Nanobody design against heat shock protein STI from Triticinae

Target sequence, possibly a single domain of heat shock protein STI: MEIKQLEDDNFVKERVSDLKRQADEAFKKQGYLNASVLYTQALKMDNFDAKLLSNRSLCWLRMGDGQRAFDDAAKCKRLRPKWAKAHYRQGAALMFMKEYMLRIPHSRVV

Starting nanobody, numbered sequentially along the chain: DVQLVESGGGLVQPGGSLRLSCAASESISSKDIMAWYRQGPGEQRELVAVILDDGSRVYADSVKGRFTISRDNAKNMVYLLMSNLRPEDTAVYYCNRNLQEPWGQGTQVTVSS

A model of the two together, with the target as the first chain:
């Protein structure tokens, strides 16, 4: 049990590291959809990684999804309230959504 | 152990439509990330559509507005509705669960006059 537990923990750690590496590579090639899905799979295995949330937030922003960018940044900020990048990500998402809303005609009602 | 079998491909004229199906051998969890990839001749496999673990749907820019991914959990099915097809959509299309290997055989879509 103990040896198998350690082997299982190492496997998960290696898988998350590999997913993160692949996501970072996709991001550098401007493959933001691929990167976001890879970060998502990594986050399923490591729910509390603020750096993955920060990176995925940027992916959503680059794809024009301000709401998802904000949601990830907010989770990131909850995990690391004093991390300057988390606040930057949230602010960037809010600015994106504000600018987009200012471009939409006034006929919106719901 | 979950096997995914793609079907519904074929030959279609430009501007046409097809619906691809992906049958799962057992229940698909709502937390599973379900995706469609495609691989054209001499190209690498690329992600075109995904249903994320929160149920939301995201598309590659090349297919946005033309393709719709959906799922029917009661039937263990995932679909890709393709409309306004173009020659560059010609590829083998693959369904995928949680970005894991192995890949299935895929289903060929050919868009030609």
């Amino acid at each position: 049990m103990e040896i198998k537990q350690l082997e299982d923990d190492n496997f998960v750690k290696e898988r998350v590291s590999d997913l993160k590496r692949q996501a970072d590579e996709a991001f550098k090639k401007q493959g933001y959809l691929n990167a976001s899905v890879l970060y998502t799979q990594a986050l399923k295995m490591d729910n509390f990684d603020a750096k993955l949330l920060s990176n995925r937030s940027l992916c959503w922003l680059r794809m024009g999804d301000g709401q998802r960018a904000f949601d990830d940044a907010a989770k990131c900020k909850r995990l690391r309230p004093k991390w300057a990048k988390a606040h930057y990500r949230q602010g960037a998402a809010l600015m994106f959504m504000k600018e987009y809303m200012l471009r939409i005609p006034h006929s919106r009602v719901v | 152990d979950v096997q995914l079998v793609e079907s519904g491909g074929g030959l279609v004229q430009p501007g046409g439509s097809l619906r691809l199906s992906c049958a799962a051998s057992e229940s698909i969890s709502s937390k599973d990330i379900m995706a469609w990839y495609r691989q054209g001749p001499g190209e690498q496999r690329e992600l075109v559509a995904v249903i994320l673990d929160d149920g939301s749907r995201v598309y590659a820019d090349s297919v946005k507005g033309r393709f719709t991914i959906s799922r029917d959990n009661a039937k263990n099915m995932v679909y890709l509705l393709m409309s306004n097809l173009r020659p560059e959509d010609t590829a083998v299309y693959y369904c995928n669960r949680n970005l894991q290997e192995p890949w299935g055989q895929g289903t060929q879509v050919t868009v030609s006059s």

All structures and binding outcomes here are computed predictions, not measurements.

The first variant combines D32V in CDR1, V50M in CDR2 and L99I in CDR3, and predicted binding is greatly reduced. In the starting design, Asp32 only grazes target Lys44, Val50 rests on target Val37, and Leu99 covers target Val37 and Leu38. The variant has no reliable pose, and the loss cannot be assigned to any one swap.

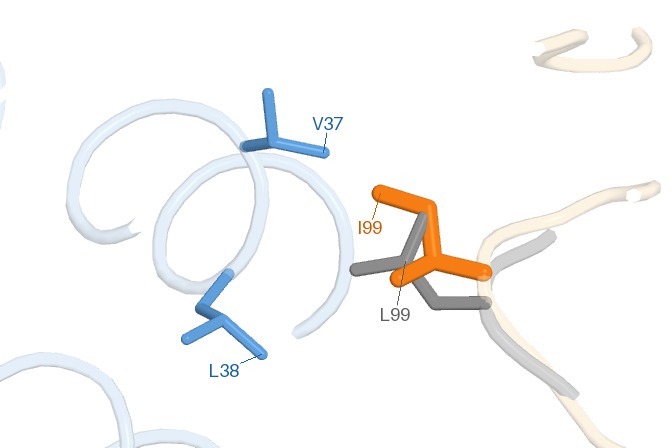
L99I laid onto the earlier pose near target Val37 and Leu38, with the old side chain gray, the new one orange and target residues blue. Each close-up shows one of several predicted models, with close polar atoms joined by dashes; the discussion ignores those that don't recur across predictions.

Q100N, in CDR3, is predicted to be helpful. The binder's Gln100 only brushes target Arg15 and Gln41, whereas Asn100 hydrogen bonds to that arginine, perhaps because the shorter side chain places its amide better. Binder Leu52 also gains contact with target Thr40. This variant becomes the working design.

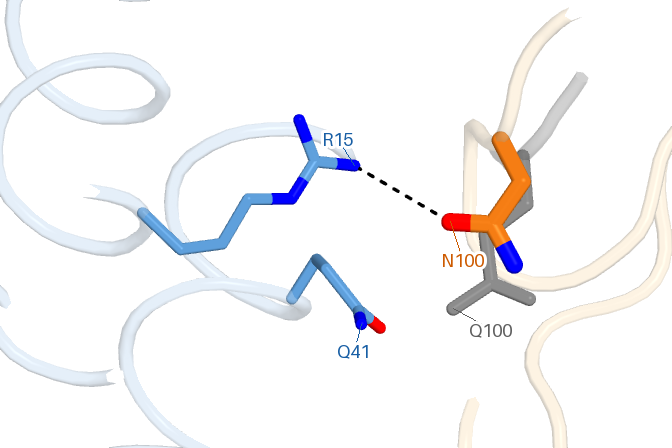
Q100N with target Arg15 and Gln41.

With L52A in CDR2, computed binding goes down sharply. The binder's leucine lies against target Thr40 and Trp60, and with alanine no dependable pose emerges. A lone methyl group probably leaves too much of this surface uncovered.

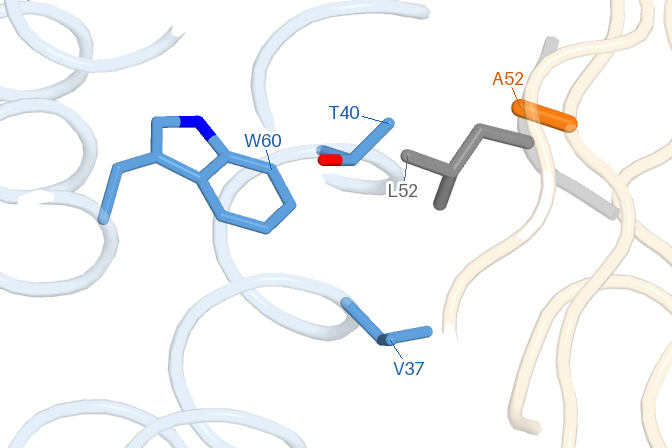
L52A laid onto the earlier pose, with target Val37, Thr40 and Trp60.

Together, D53Y, V58G and N98D are computed to be strongly unfavorable. In the working design, Asp53 lies along target Lys44, Val58 touches target Leu33 and Trp60, and Asn98 meets target Gln41 and hydrogen bonds to Lys44. The variant's placement is uncertain. Glycine removes a hydrophobic side chain and aspartate cannot donate hydrogen bonds as an amide does, but neither effect is isolated.

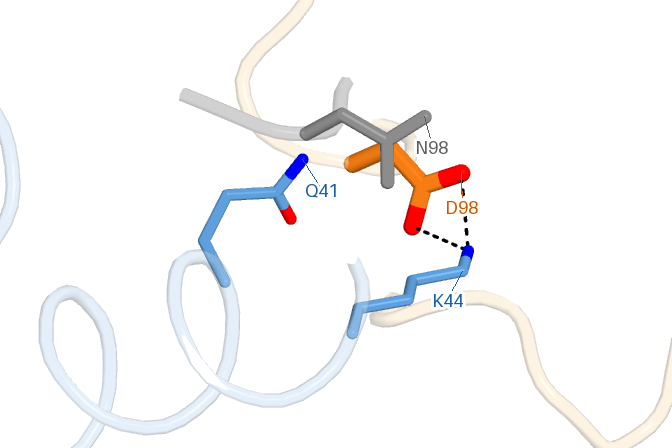
N98D with target Gln41 and Lys44.

L99F on its own is predicted to be very harmful. Binder Leu99 nestles among target Val37, Leu38 and Gln41 while its backbone hydrogen bonds to target Arg15. Phenylalanine yields no credible pose, which suggests that a broad, rigid ring fits this site poorly despite being hydrophobic.

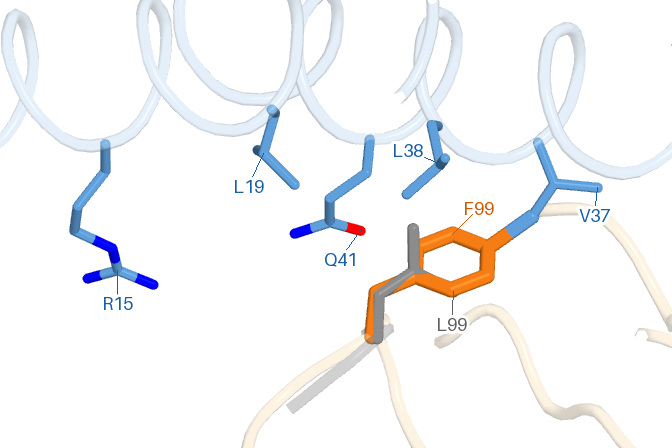
L99F with target Arg15, Leu19, Val37, Leu38 and Gln41.

For L52F, predicted binding is reduced. The ring keeps the leucine's contacts with target Thr40 and Trp60 and also reaches target Leu33, Ser36 and Val37. However, binder Asp53 leaves target Lys44, and binder Val58 leaves Trp60. The added bulk seems to win its contacts at the expense of its neighbors.

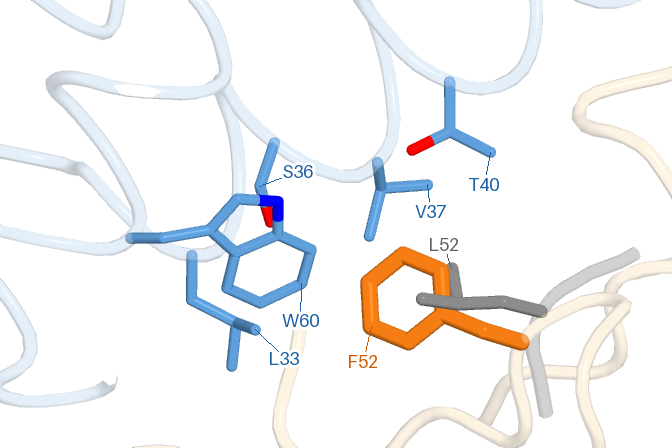
L52F with target Leu33, Ser36, Val37, Thr40 and Trp60.

V50R, in CDR2, sends computed binding far down. The binder's valine makes a compact, nonpolar contact with target Val37, and the arginine variant cannot be placed with confidence. A long, charged side chain probably finds neither room nor a charge partner here.

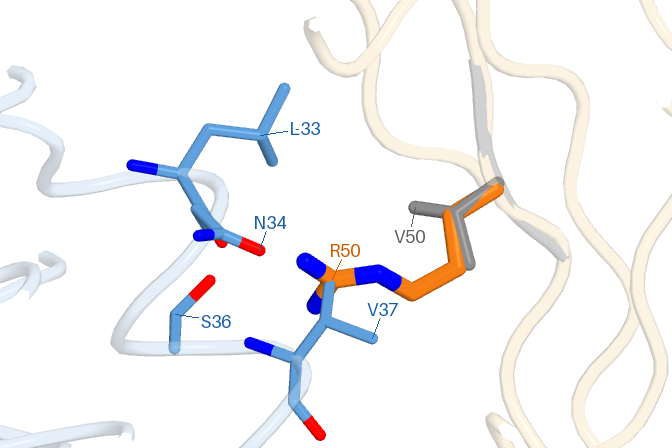
V50R laid onto the earlier pose, with target Leu33, Asn34, Ser36 and Val37.

The next variant carries I33K, S56D and N98W, and predicted binding is much reduced. Before the swaps, binder Ile33 sits against target Thr40, Gln41 and Lys44, Ser56 skims target Arg68, and Asn98 hydrogen bonds to target Lys44. Afterward there is no trustworthy pose. A new lysine beside the target's lysine, or a bulky ring replacing the amide, could be responsible.

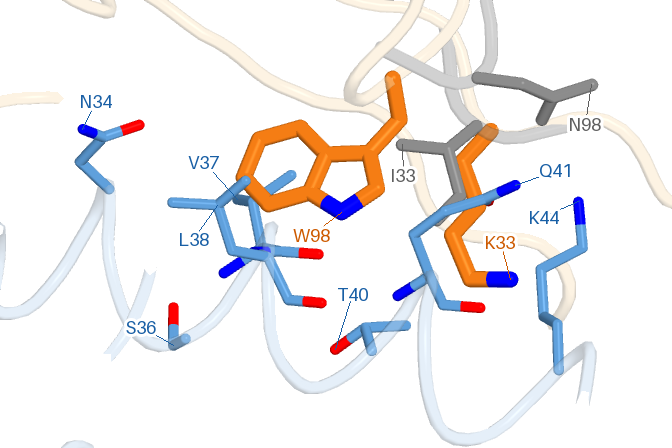
N98W and I33K laid onto the earlier pose, near target Val37, Thr40, Gln41 and Lys44.

I33R alone, in CDR1, is computed to be highly unfavorable. The binder's isoleucine offers a nonpolar surface to target Thr40, Gln41 and Lys44, while arginine gives no settled pose. Extra length and a positive charge near that lysine are plausible causes.

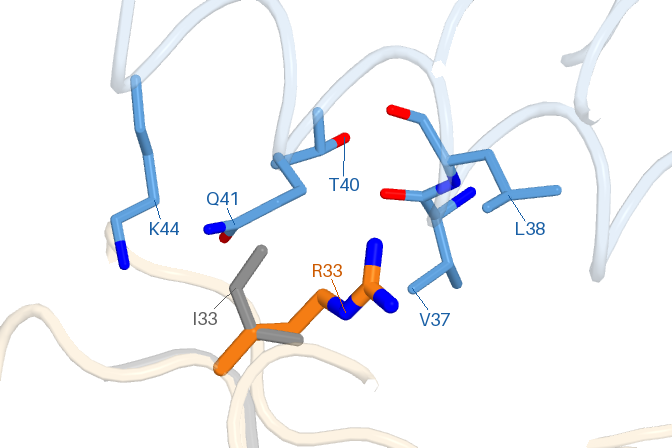
I33R laid onto the earlier pose, near target Thr40, Gln41 and Lys44.

L52N is predicted to do substantial harm. Asparagine is close to leucine in size, but it presents a polar amide where the binder meets target Thr40 and Trp60, and the modelled complex becomes unreliable. Alongside the alanine and phenylalanine results, this suggests that the position needs both moderate size and hydrophobic character.

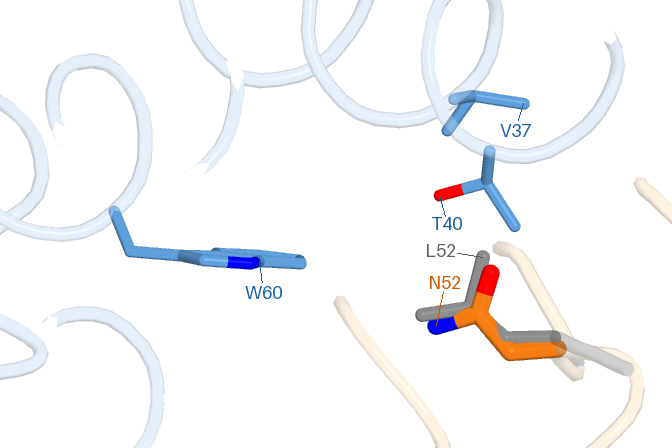
L52N laid onto the earlier pose, with target Val37, Thr40 and Trp60.

With V58L in CDR2, predicted binding is improved. Leucine touches target Leu33 and Trp60 just as valine does, and its longer reach may fill that hydrophobic patch better. Binder Asp54 regains a salt bridge to target Arg68 seen in the starting design, while binder Leu52 loses touch with target Thr40 and Trp60, so the contacts alone do not settle the reason. The swap joins Q100N in the working design.

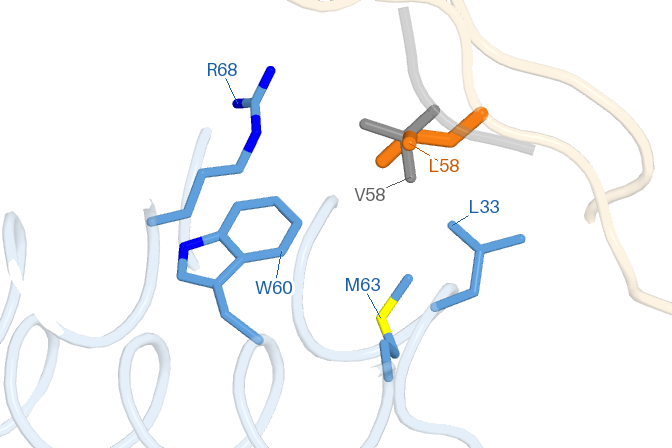
V58L with target Leu33, Trp60, Met63 and Arg68.

V50F lowers computed binding drastically. Replacing the binder's valine, which rests on target Val37, with an aromatic ring leaves no convincing pose. Since uncharged phenylalanine fares poorly just as arginine does, limited space is the likely shared cause.

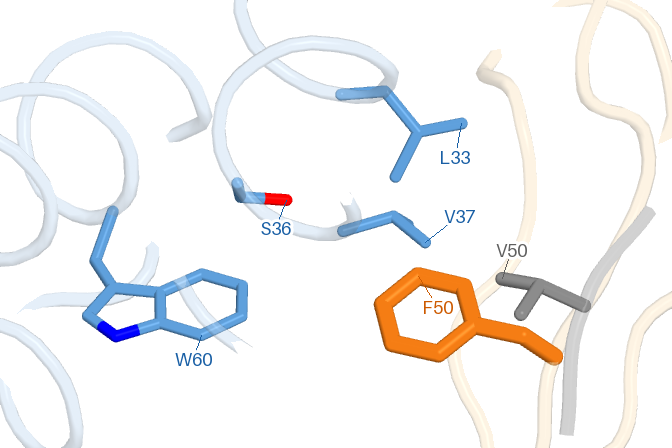
V50F with target Leu33, Ser36, Val37 and Trp60.

K31R, G55D and S56Y together are computed to be favorable. Binder Arg31 keeps the backbone hydrogen bond that lysine makes to target Lys44, and position 55 has no lasting target contact as glycine or aspartate. Binder Ser56 hydrogen bonds to target Arg68, whereas Tyr56 lies against that arginine and hydrogen bonds to target Asp65 in a loop. Binder Leu52 also returns to target Trp60. Tyrosine's ring and far-reaching hydroxyl offer an attractive explanation, but it is not tested alone. All three swaps enter the working design.

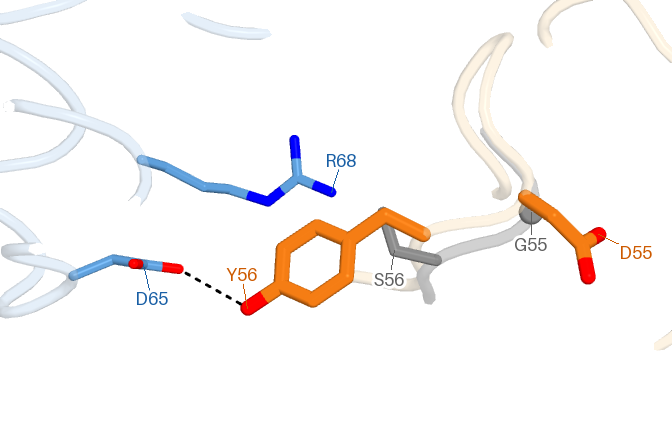
S56Y and G55D with target Asp65 and Arg68.

Combining V50T, Y56L and L99K is predicted to be severely harmful. Binder Thr50 still touches target Val37, and Leu56 meets target Trp60 and Arg68 but cannot make the tyrosine's hydrogen bond to target Asp65. Binder Lys99 keeps target Leu38 and hydrogen bonds to target Gln22, giving up the leucine's contacts with Arg15, Val37 and Gln41. The pose shifts, separating binder Asp54 from target Arg68 and breaking the links from binder Asp53 and Asn98 to target Lys44. The new contacts apparently do not make up for these losses, though no swap can be singled out.

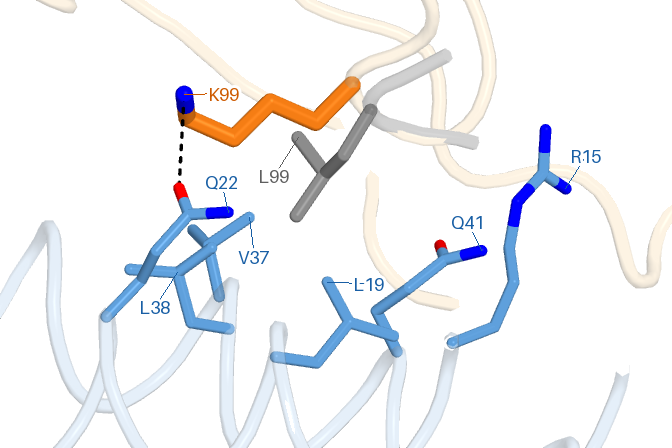
L99K with target Arg15, Gln22, Val37, Leu38 and Gln41.

Under I33D, predicted binding is heavily reduced. The binder's isoleucine packing against target Thr40, Gln41 and Lys44 gives way to a hydrogen bond with Gln41 and a salt bridge with Lys44. Binder Asp53 also switches from packing to a salt bridge with that lysine, but binder Asn98 loses its hydrogen bond to it, and binder Leu52 leaves target Trp60. With both charges faring badly at position 33, nonpolar packing appears to matter more than charge pairing, possibly because burying a charge means stripping away its water.

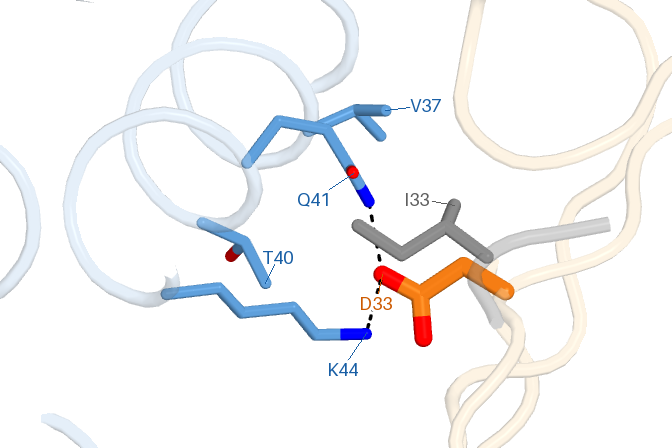
I33D with target Val37, Thr40, Gln41 and Lys44.

A variant with L58W, L99F and N100W is computed to be very unfavorable. Large rings replace binder Leu58 on target Leu33 and Trp60, Leu99 on target Val37, Leu38 and Gln41, and Asn100 at target Arg15. No firm pose results. L99F is already predicted to be damaging alone, so this says little about either tryptophan.

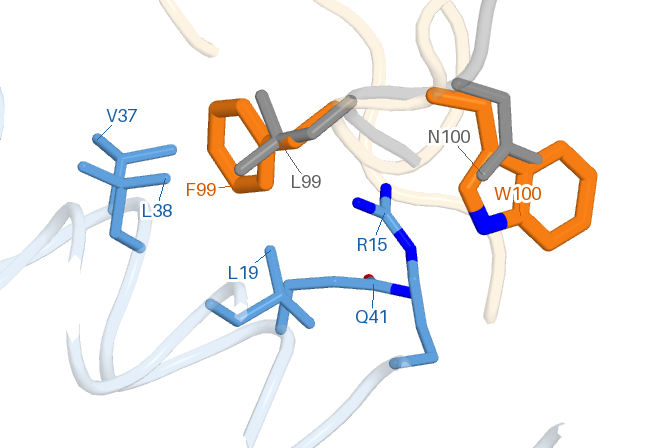
L99F and N100W laid onto the earlier pose, near target Arg15, Val37, Leu38 and Gln41.

N98L, in CDR3, brings computed binding down steeply. Binder Asn98 touches target Gln41 and hydrogen bonds to target Lys44 and, through its backbone, to target Arg15. Leucine instead meets target Val37 and makes a backbone hydrogen bond to Gln41. Binder Leu99 then loses target Val37 and Leu38, and binder Asn100 loses its bond to Arg15. The amide seems to hold the neighboring CDR3 residues in position.

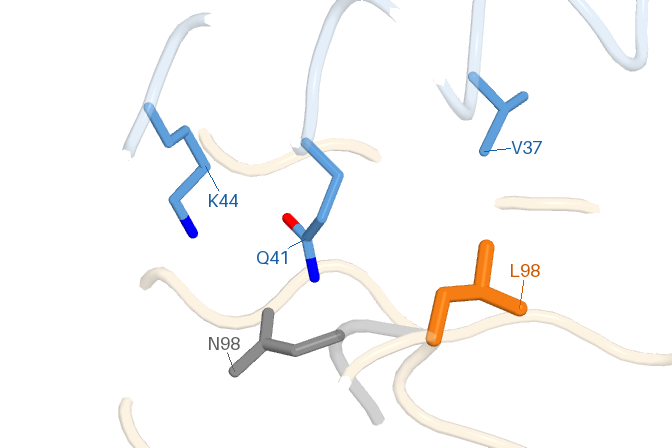
N98L with target Val37, Gln41 and Lys44.

With R31I, Y56S and N100R, predicted binding is reduced. Binder Ile31 preserves the backbone bond to target Lys44, and binder Leu52 picks up target Val37. Binder Ser56 hydrogen bonds to target Arg68 but gives up the tyrosine's packing there and its bond to target Asp65. Binder Arg100 replaces the asparagine's hydrogen bond to target Arg15 with a close approach of like charges. Either that repulsion or the missing tyrosine could contribute.

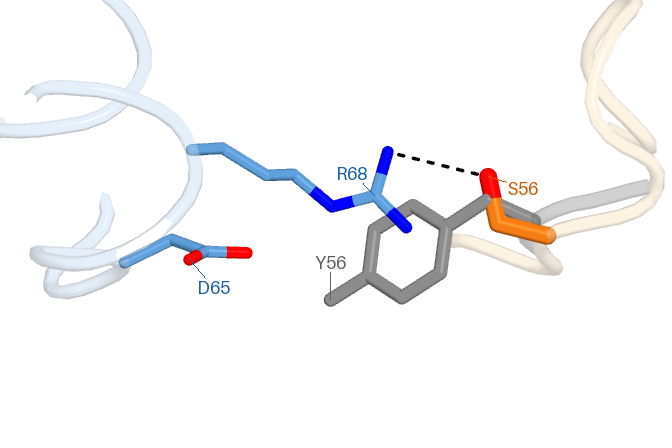
Y56S with target Asp65 and Arg68.

The best design overall carries K31R, G55D, S56Y, V58L and Q100N. Its predicted binding is greatly improved over the start, and its interface is modelled with confidence.

Final nanobody sequence: DVQLVESGGGLVQPGGSLRLSCAASESISSRDIMAWYRQGPGEQRELVAVILDDDYRLYADSVKGRFTISRDNAKNMVYLLMSNLRPEDTAVYYCNRNLNEPWGQGTQVTVSS

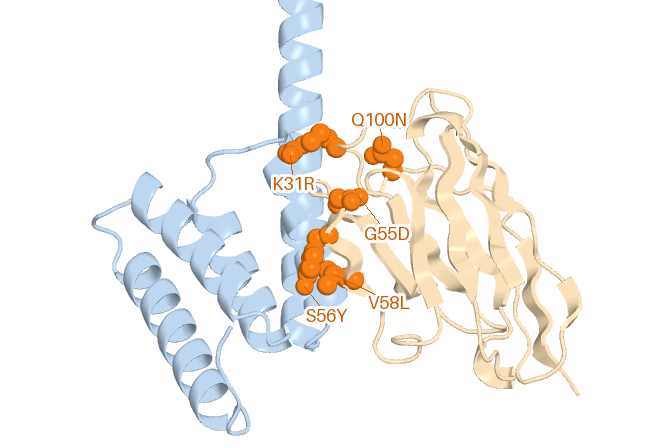
The final complex, with the target pale blue, the binder pale orange and side chains that differ from the start as orange spheres.

For this target, the predictions favor small to medium aliphatic side chains across its helical face. On the binder, these are Val50 at target Val37, Leu52 and Leu58 at target Trp60, Leu99 at target Val37 and Leu38, and Ile33 at target Thr40, Gln41 and Lys44. Framework Leu47 also covers target Leu33 and Val37, though it is never varied.

Around that core, the predictions favor asparagine at binder positions 98 and 100, hydrogen bonding to target Lys44 and Arg15. Binder Asp54 pairs with target Arg68, and Tyr56 spans target Asp65 and Arg68, although the evidence for each is indirect. Binder position 31 bonds through its backbone, and that bond survives every side chain tried.

On the binder, the predictions argue against phenylalanine at 50, 52 or 99, arginine at 50, a tiny or polar residue at 52, either charge at 33, and leucine at 98. Positive charge beside target Arg15 also deserves caution. A new contact or salt bridge tends not to pay when it displaces the contacts of neighboring residues.